The binder covered a surface of a DUF4926 domain-containing protein from an unclassified Chamaesiphon, where strands bearing aromatic, aliphatic and charged side chains met the adjoining loops. All structures and effects described here were computed, and none has experimental confirmation.

Target sequence: MKNPELFDVIELLIDLPAHSLCAGDRGAICEEYGNSQYEVEFTNSDGESIALVALSIDSFVIVWRSASKTWVPIAEKIQAILSALPEDNLSKVFEFARSVHNERISA

Starting binder (76 residues): MSRRKRRKIRRLLAQAANSPEYDKITTFKELAEYIGVDEEDVKETYWIMKALMGGEDPPESEEEAIKDIAKRLRRR

Folding the sequences together gives this model.
């Protein structure tokens, strides 16, 4: 799993109710603290800063890499999420993936 | 790209998007020349802005990207 870097764009995997942020919200890394902690800026649709939050690497997934100026493929984002999940959660993901596969054929 | 630089370029893009001359701009090179910044910085600012708003890898033409910039930044 590739480490986050300065100015990468990330997507939350958790809700942050103290900041009125939800899983799926996106921000940009603006500082690296070490010990897998990062400062992330969240902005509104007008580009105005609404929160600066210290986040653990486990609370987000990278969606855009600043150094290479490339988008992270969906399969890589999924793999990053899966690598931190317990076996019970992995079983649930497998069942869902099988269900989606079956629906794709019938659609 | 740092927050300061991105915010500055976004402001310039917004001013351009609200200009009547924007309709003549169809490429990133033309847009970059119009606002007086490097073409790669314009592209990067757009990609970051799109990424922050829930976008995915953008396969769009330059023309569609230029129109998308106006759609996102025109407020009046």

In the binder's first helix, Arg3, Arg6 and Arg7 formed salt bridges with target Glu41, while Arg10 hydrogen-bonded to the backbone of target Ser45 and Asp46. The binder's fourth helix lay across target Val9, Trp64 and Trp71. Each candidate was compared with the template, the best design up to that point. All mutations were in the binder.

## Candidate 1

The predicted affinity of the R6F, G54M, D57E variant decreased. Phe6 traded the salt bridge with target Glu41 for packing against target Phe7, and binder Arg3 also left Glu41. In the loop after the fourth helix, Met54 only grazed target Arg26, as glycine had, while Glu57 hydrogen-bonded to target Trp71. The new contacts apparently did not offset the losses.

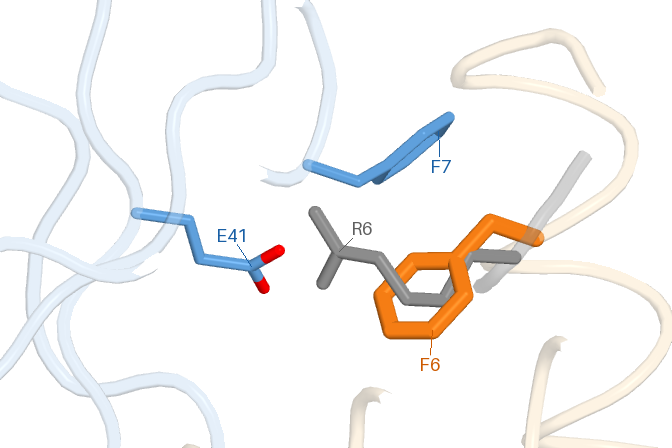
R6F near target Phe7 and Glu41, with the old side chain in gray, the new one in orange and target residues in blue. Only one of the repeated predictions is pictured each time, with dashes for its possible hydrogen bonds; the text goes by what most predictions agree on, which may be fewer bonds.

## Candidate 2

With K50E, A51Q and E56D, the binder was predicted to bind far less readily. No reliable pose emerged. In the template, Lys50 rested on target Trp71, and Ala51 nestled among target Val9, Trp64 and Trp71. A larger, polar glutamine may not have fitted there, though its effect was not isolated.

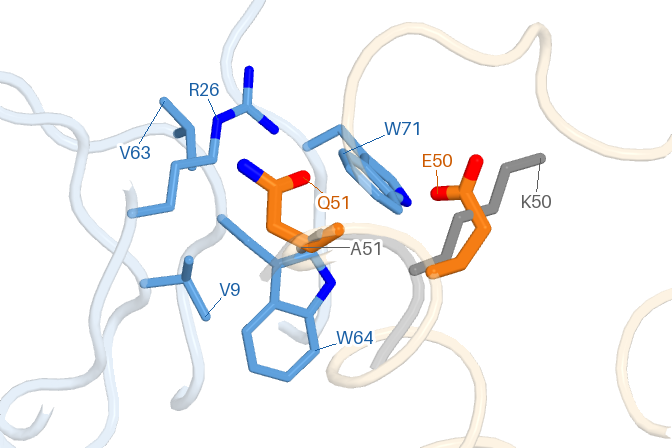
A51Q and K50E overlaid on the template pose, near target Val9, Trp64 and Trp71.

## Candidate 3

The R3F, W47D, P58E variant was predicted to bind less avidly than the template. Phe3 lost the salt bridge but lay against target Phe7, Cys30, Glu41 and Leu52. Asp47 paired with target Lys69, yet neither it nor Glu58 kept the original contact with target Trp71. Binder Arg10 also lost its backbone hydrogen bonds.

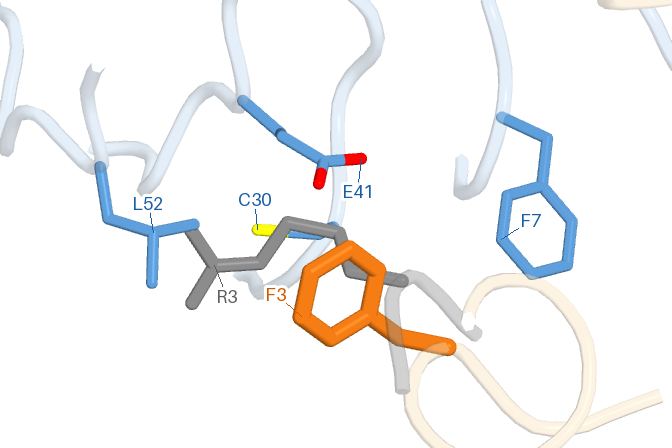
R3F with target Phe7, Cys30, Glu41 and Leu52.

## Candidate 4

The binder with R10F, G54A and E56M was expected to bind far less avidly than the template. It could not be placed confidently. Positions 54 and 56 had been marginal to the interface, whereas Arg10 had hydrogen-bonded to the target's Ser45–Asp46 loop, which a phenylalanine side chain cannot do.

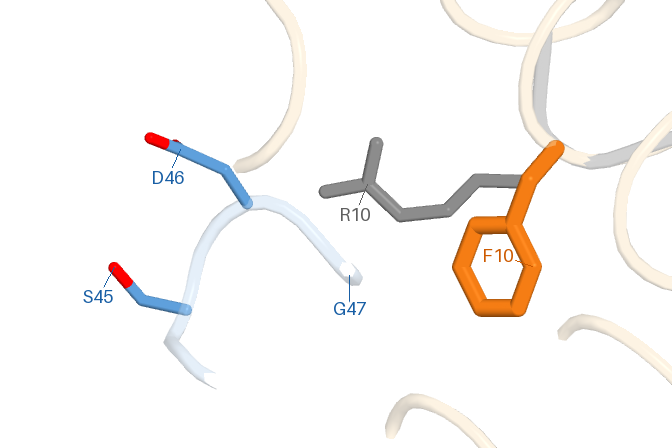
R10F overlaid on the template pose, beside target Ser45, Asp46 and Gly47.

## Candidate 5

Binding was modelled for R6H, R7K and K50I, which together hurt it greatly. The pose shifted, and binder positions 3, 6 and 7 all lost their salt bridges to target Glu41, although Arg10 gained one. His6 met target Phe7, while Lys7 and Ile50 made no lasting contact.

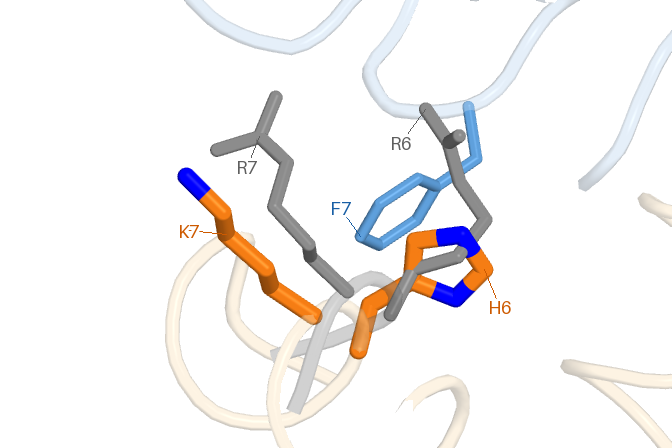
R6H and R7K with target Phe7.

## Candidate 6

The computed affinity of the R3V, A51L, E56W variant fell sharply. Its pose was too uncertain to interpret. Val3 could not replace the salt bridge to target Glu41, and Leu51, although hydrophobic, may have been too bulky for the space beside target Trp64 and Trp71.

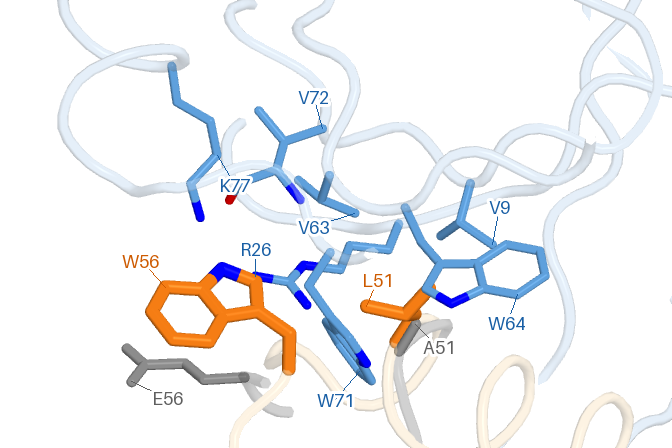
E56W and A51L overlaid on the template pose, near target Val9, Trp64 and Trp71.

## Candidate 7

Carrying R3F, E44D and P58V, the binder was predicted to engage the target far less readily. The mutations altered residues that had contacted target Glu41, Lys69 and Trp71, respectively. Without a dependable pose, the cause remained unclear.

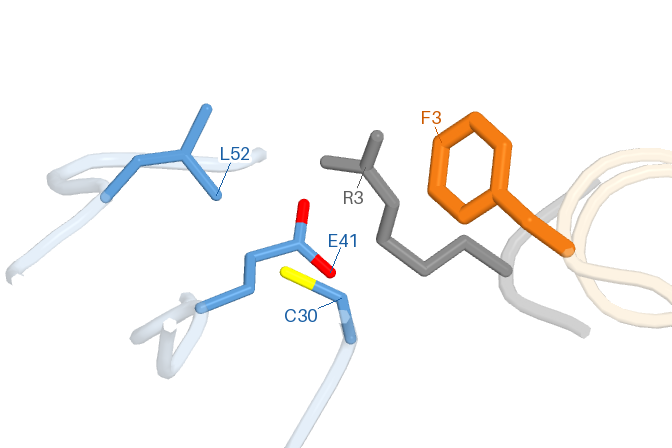
R3F overlaid on the template pose, near target Cys30, Glu41 and Leu52.

## Candidate 8

The M1T, R3Y, R6V variant was modelled as binding less avidly than the template. Tyr3 packed against target Phe7, Ala28 and Cys30 and hydrogen-bonded to Glu41. Thr1 and Val6 both met target Phe7, but gave up a backbone hydrogen bond to target Ser66 and a salt bridge to Glu41, respectively. Those polar losses may have outweighed the added packing.

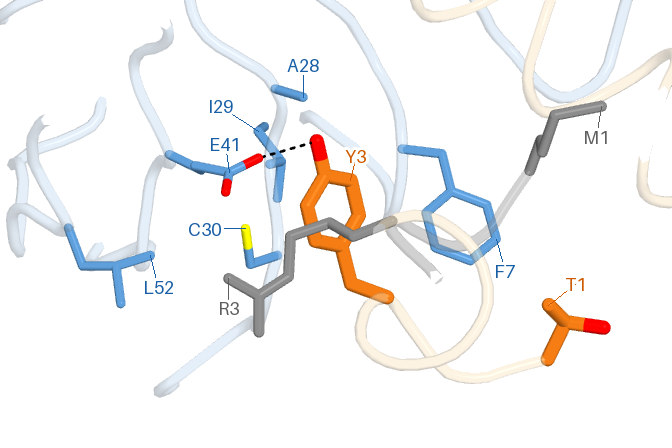
R3Y and M1T with target Phe7, Ala28, Cys30 and Glu41.

## Candidate 9

The binder with R10Q, L52M and E56W was expected to bind much less avidly than the template. No credible pose was found. Gln10 could still donate hydrogen bonds but lacked arginine's reach and charge, and Met52 altered the side chain resting on target Val9 and Gly27. Any of the mutations could have contributed.

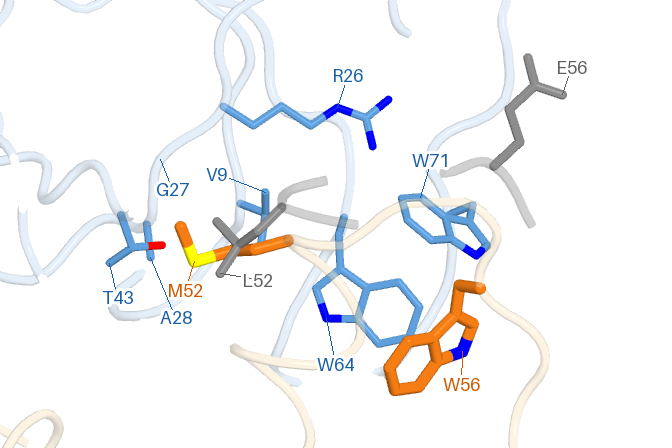
L52M and E56W near target Val9, Gly27, Trp64 and Trp71.

## Candidate 10

Binding was computed for R3D, G54W and R75Y, which weakened it severely. The pose was again uncertain. Asp3 put a negative charge where arginine had paired with target Glu41, suggesting repulsion, while Trp54 added bulk near target Arg26. Arg75 had made no sustained contact.

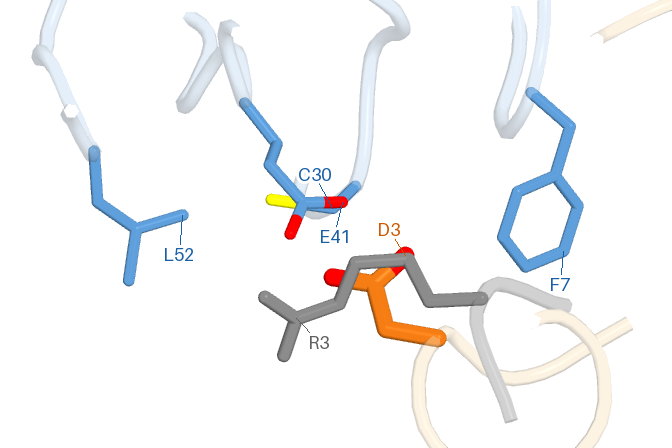
R3D with target Phe7, Cys30, Glu41 and Leu52.

## Candidate 11

The predicted affinity of the R3Q, R10T, E44K variant dropped steeply. No trustworthy pose remained. Both arginines had faced acidic parts of the target, and Lys44 replaced a salt bridge to target Lys69 with a potential clash of like charges.

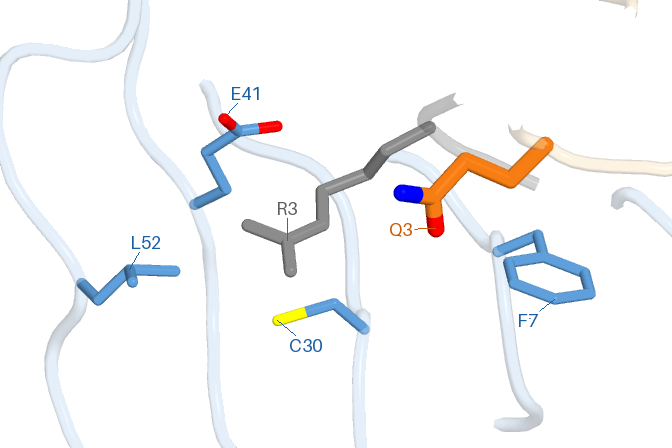
R3Q overlaid on the template pose, near target Cys30, Glu41 and Leu52.

## Candidate 12

With R3F, E56P and R75N, the binder was predicted to bind far less readily. Phe3 touched target Cys30 and Glu41 without a salt bridge, Pro56 settled against target Trp71, and Asn75 stayed out of contact. Binder Arg10 moved its hydrogen bonding to target Gly47 and paired with Glu41. These changes did not explain so large a decline.

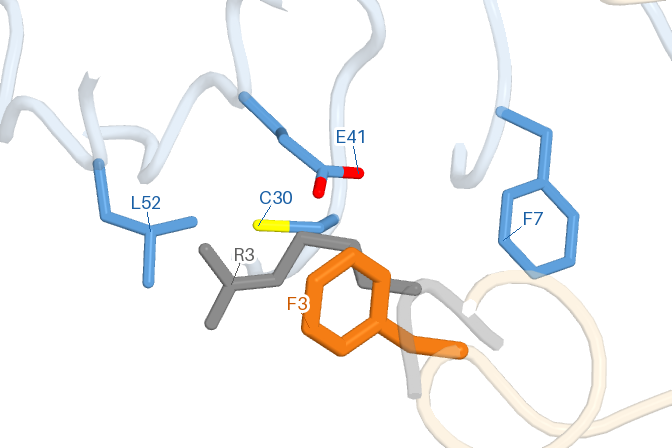
R3F with target Phe7, Cys30, Glu41 and Leu52.

## Candidate 13

The R3Y, G55D, R75Y variant was predicted to bind less avidly than the template. Tyr3 again hydrogen-bonded to target Glu41, and Tyr75 made no stable contact. Asp55 lost the backbone hydrogen bond from Gly55 to target Arg26, possibly because the loop needed glycine's flexibility. Binder Glu44 also stopped packing against target Trp64 and Lys69.

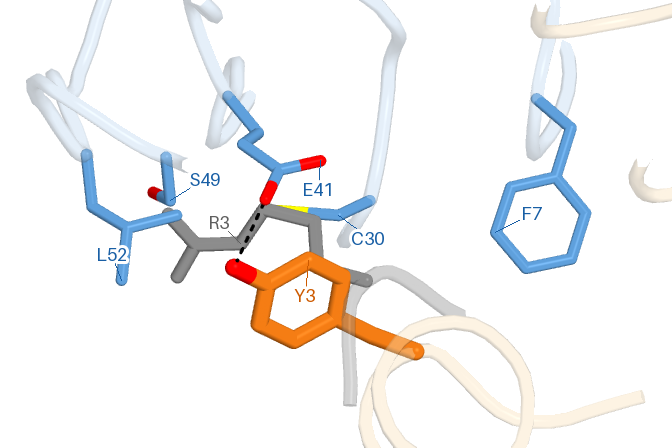
R3Y with target Cys30, Glu41 and Leu52.

## Candidate 14

The binder with R6Y, W47A and L52I was expected to bind more avidly than the template. The pose shifted. Tyr6 left target Glu41 for Phe7, while binder Arg10 paired with Glu41 and binder Arg3 moved to target Glu31. Ala47 lay against target Trp64 and Lys69 rather than Trp64 and Trp71, and Ile52 kept target Val9 while exchanging Gly27 for Arg26.

Contact with target Phe7 from position 6 had also appeared in weaker candidates, so it was not sufficient alone. Removing the bulky tryptophan may have helped the helix settle, but no mutation was isolated. All three were carried forward in the new template.

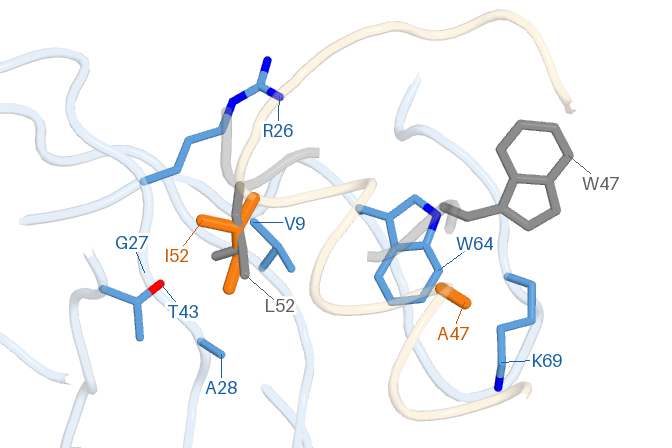
L52I and W47A with target Val9, Arg26, Trp64 and Lys69.

## Candidate 15

Binding was modelled for Y6R, A51E and I52A, which impaired it heavily. No confident placement was obtained. Arg6 removed the ring that had met target Phe7, Ala52 shortened the side chain covering target Val9, and Glu51 put a charge beside target Trp64 and Trp71.

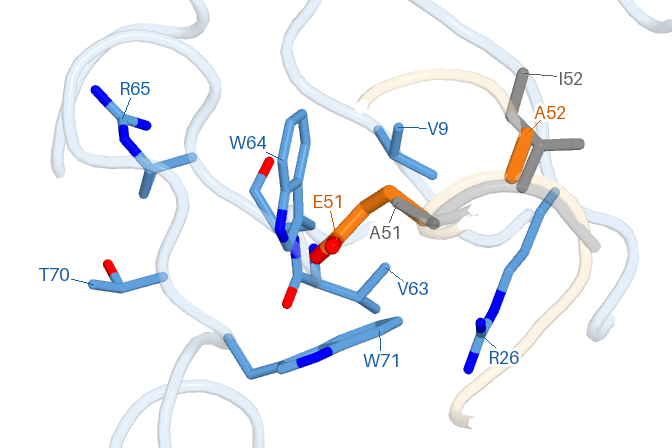
A51E and I52A overlaid on the template pose, near target Val9, Trp64 and Trp71.

## Candidate 16

The predicted affinity of the R3Y, K43R, E44D variant increased. Tyr3 gave up the salt bridge to target Glu31 but packed against target Cys30, Glu41 and Leu52 and hydrogen-bonded to Glu41. Asp44 formed a salt bridge with target Lys69, which Glu44 had only brushed in this template. Position 43 remained out of contact, and binder Arg7 released target Glu41.

R3Y and E44D had each appeared in weaker candidates, so any benefit probably depended on the accompanying mutations. All three changes were retained.

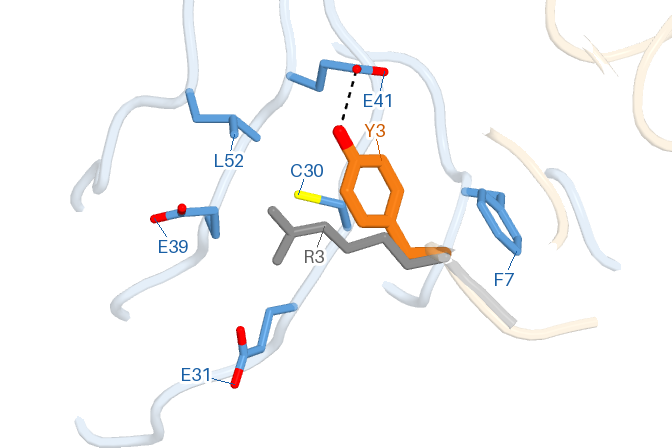
R3Y with target Cys30, Glu31, Glu41 and Leu52.

## Final design and target preferences

Candidate 16 was the best overall, combining R3Y, R6Y, K43R, E44D, W47A and L52I. It was predicted to bind far better than the starting design, with a confidently modelled interface.

Final sequence: MSYRKYRKIRRLLAQAANSPEYDKITTFKELAEYIGVDEEDVRDTYAIMKAIMGGEDPPESEEEAIKDIAKRLRRR

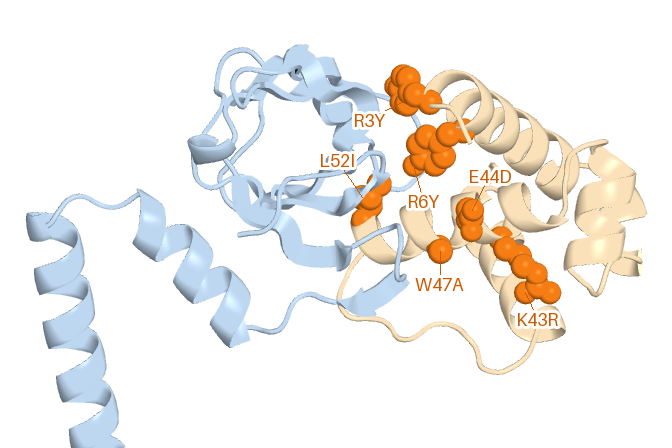
The final complex, with the target in pale blue, the binder in pale orange and the mutated side chains as orange spheres.

In the first helix, the predictions favored tyrosine at position 3, whose ring covered target Cys30 and Leu52 while its hydroxyl could bond to Glu41. They also favored Tyr6 against target Phe7 and Arg10 paired with target Glu41. In the fourth helix, they favored an acidic residue at 44 facing target Lys69, alanines at 47 and 51 against the target's Trp64 patch, and isoleucines at 48 and 52 over target Phe7, Trp64 and Val9.

Every candidate that enlarged binder Ala51 or replaced binder Arg10 lost a reliable pose, as did those with an acid at position 3 or a base at 44. Replacing binder Gly54 or Gly55 also accompanied weaker predicted binding. The predictions argued against these changes, although each was tested only alongside other mutations.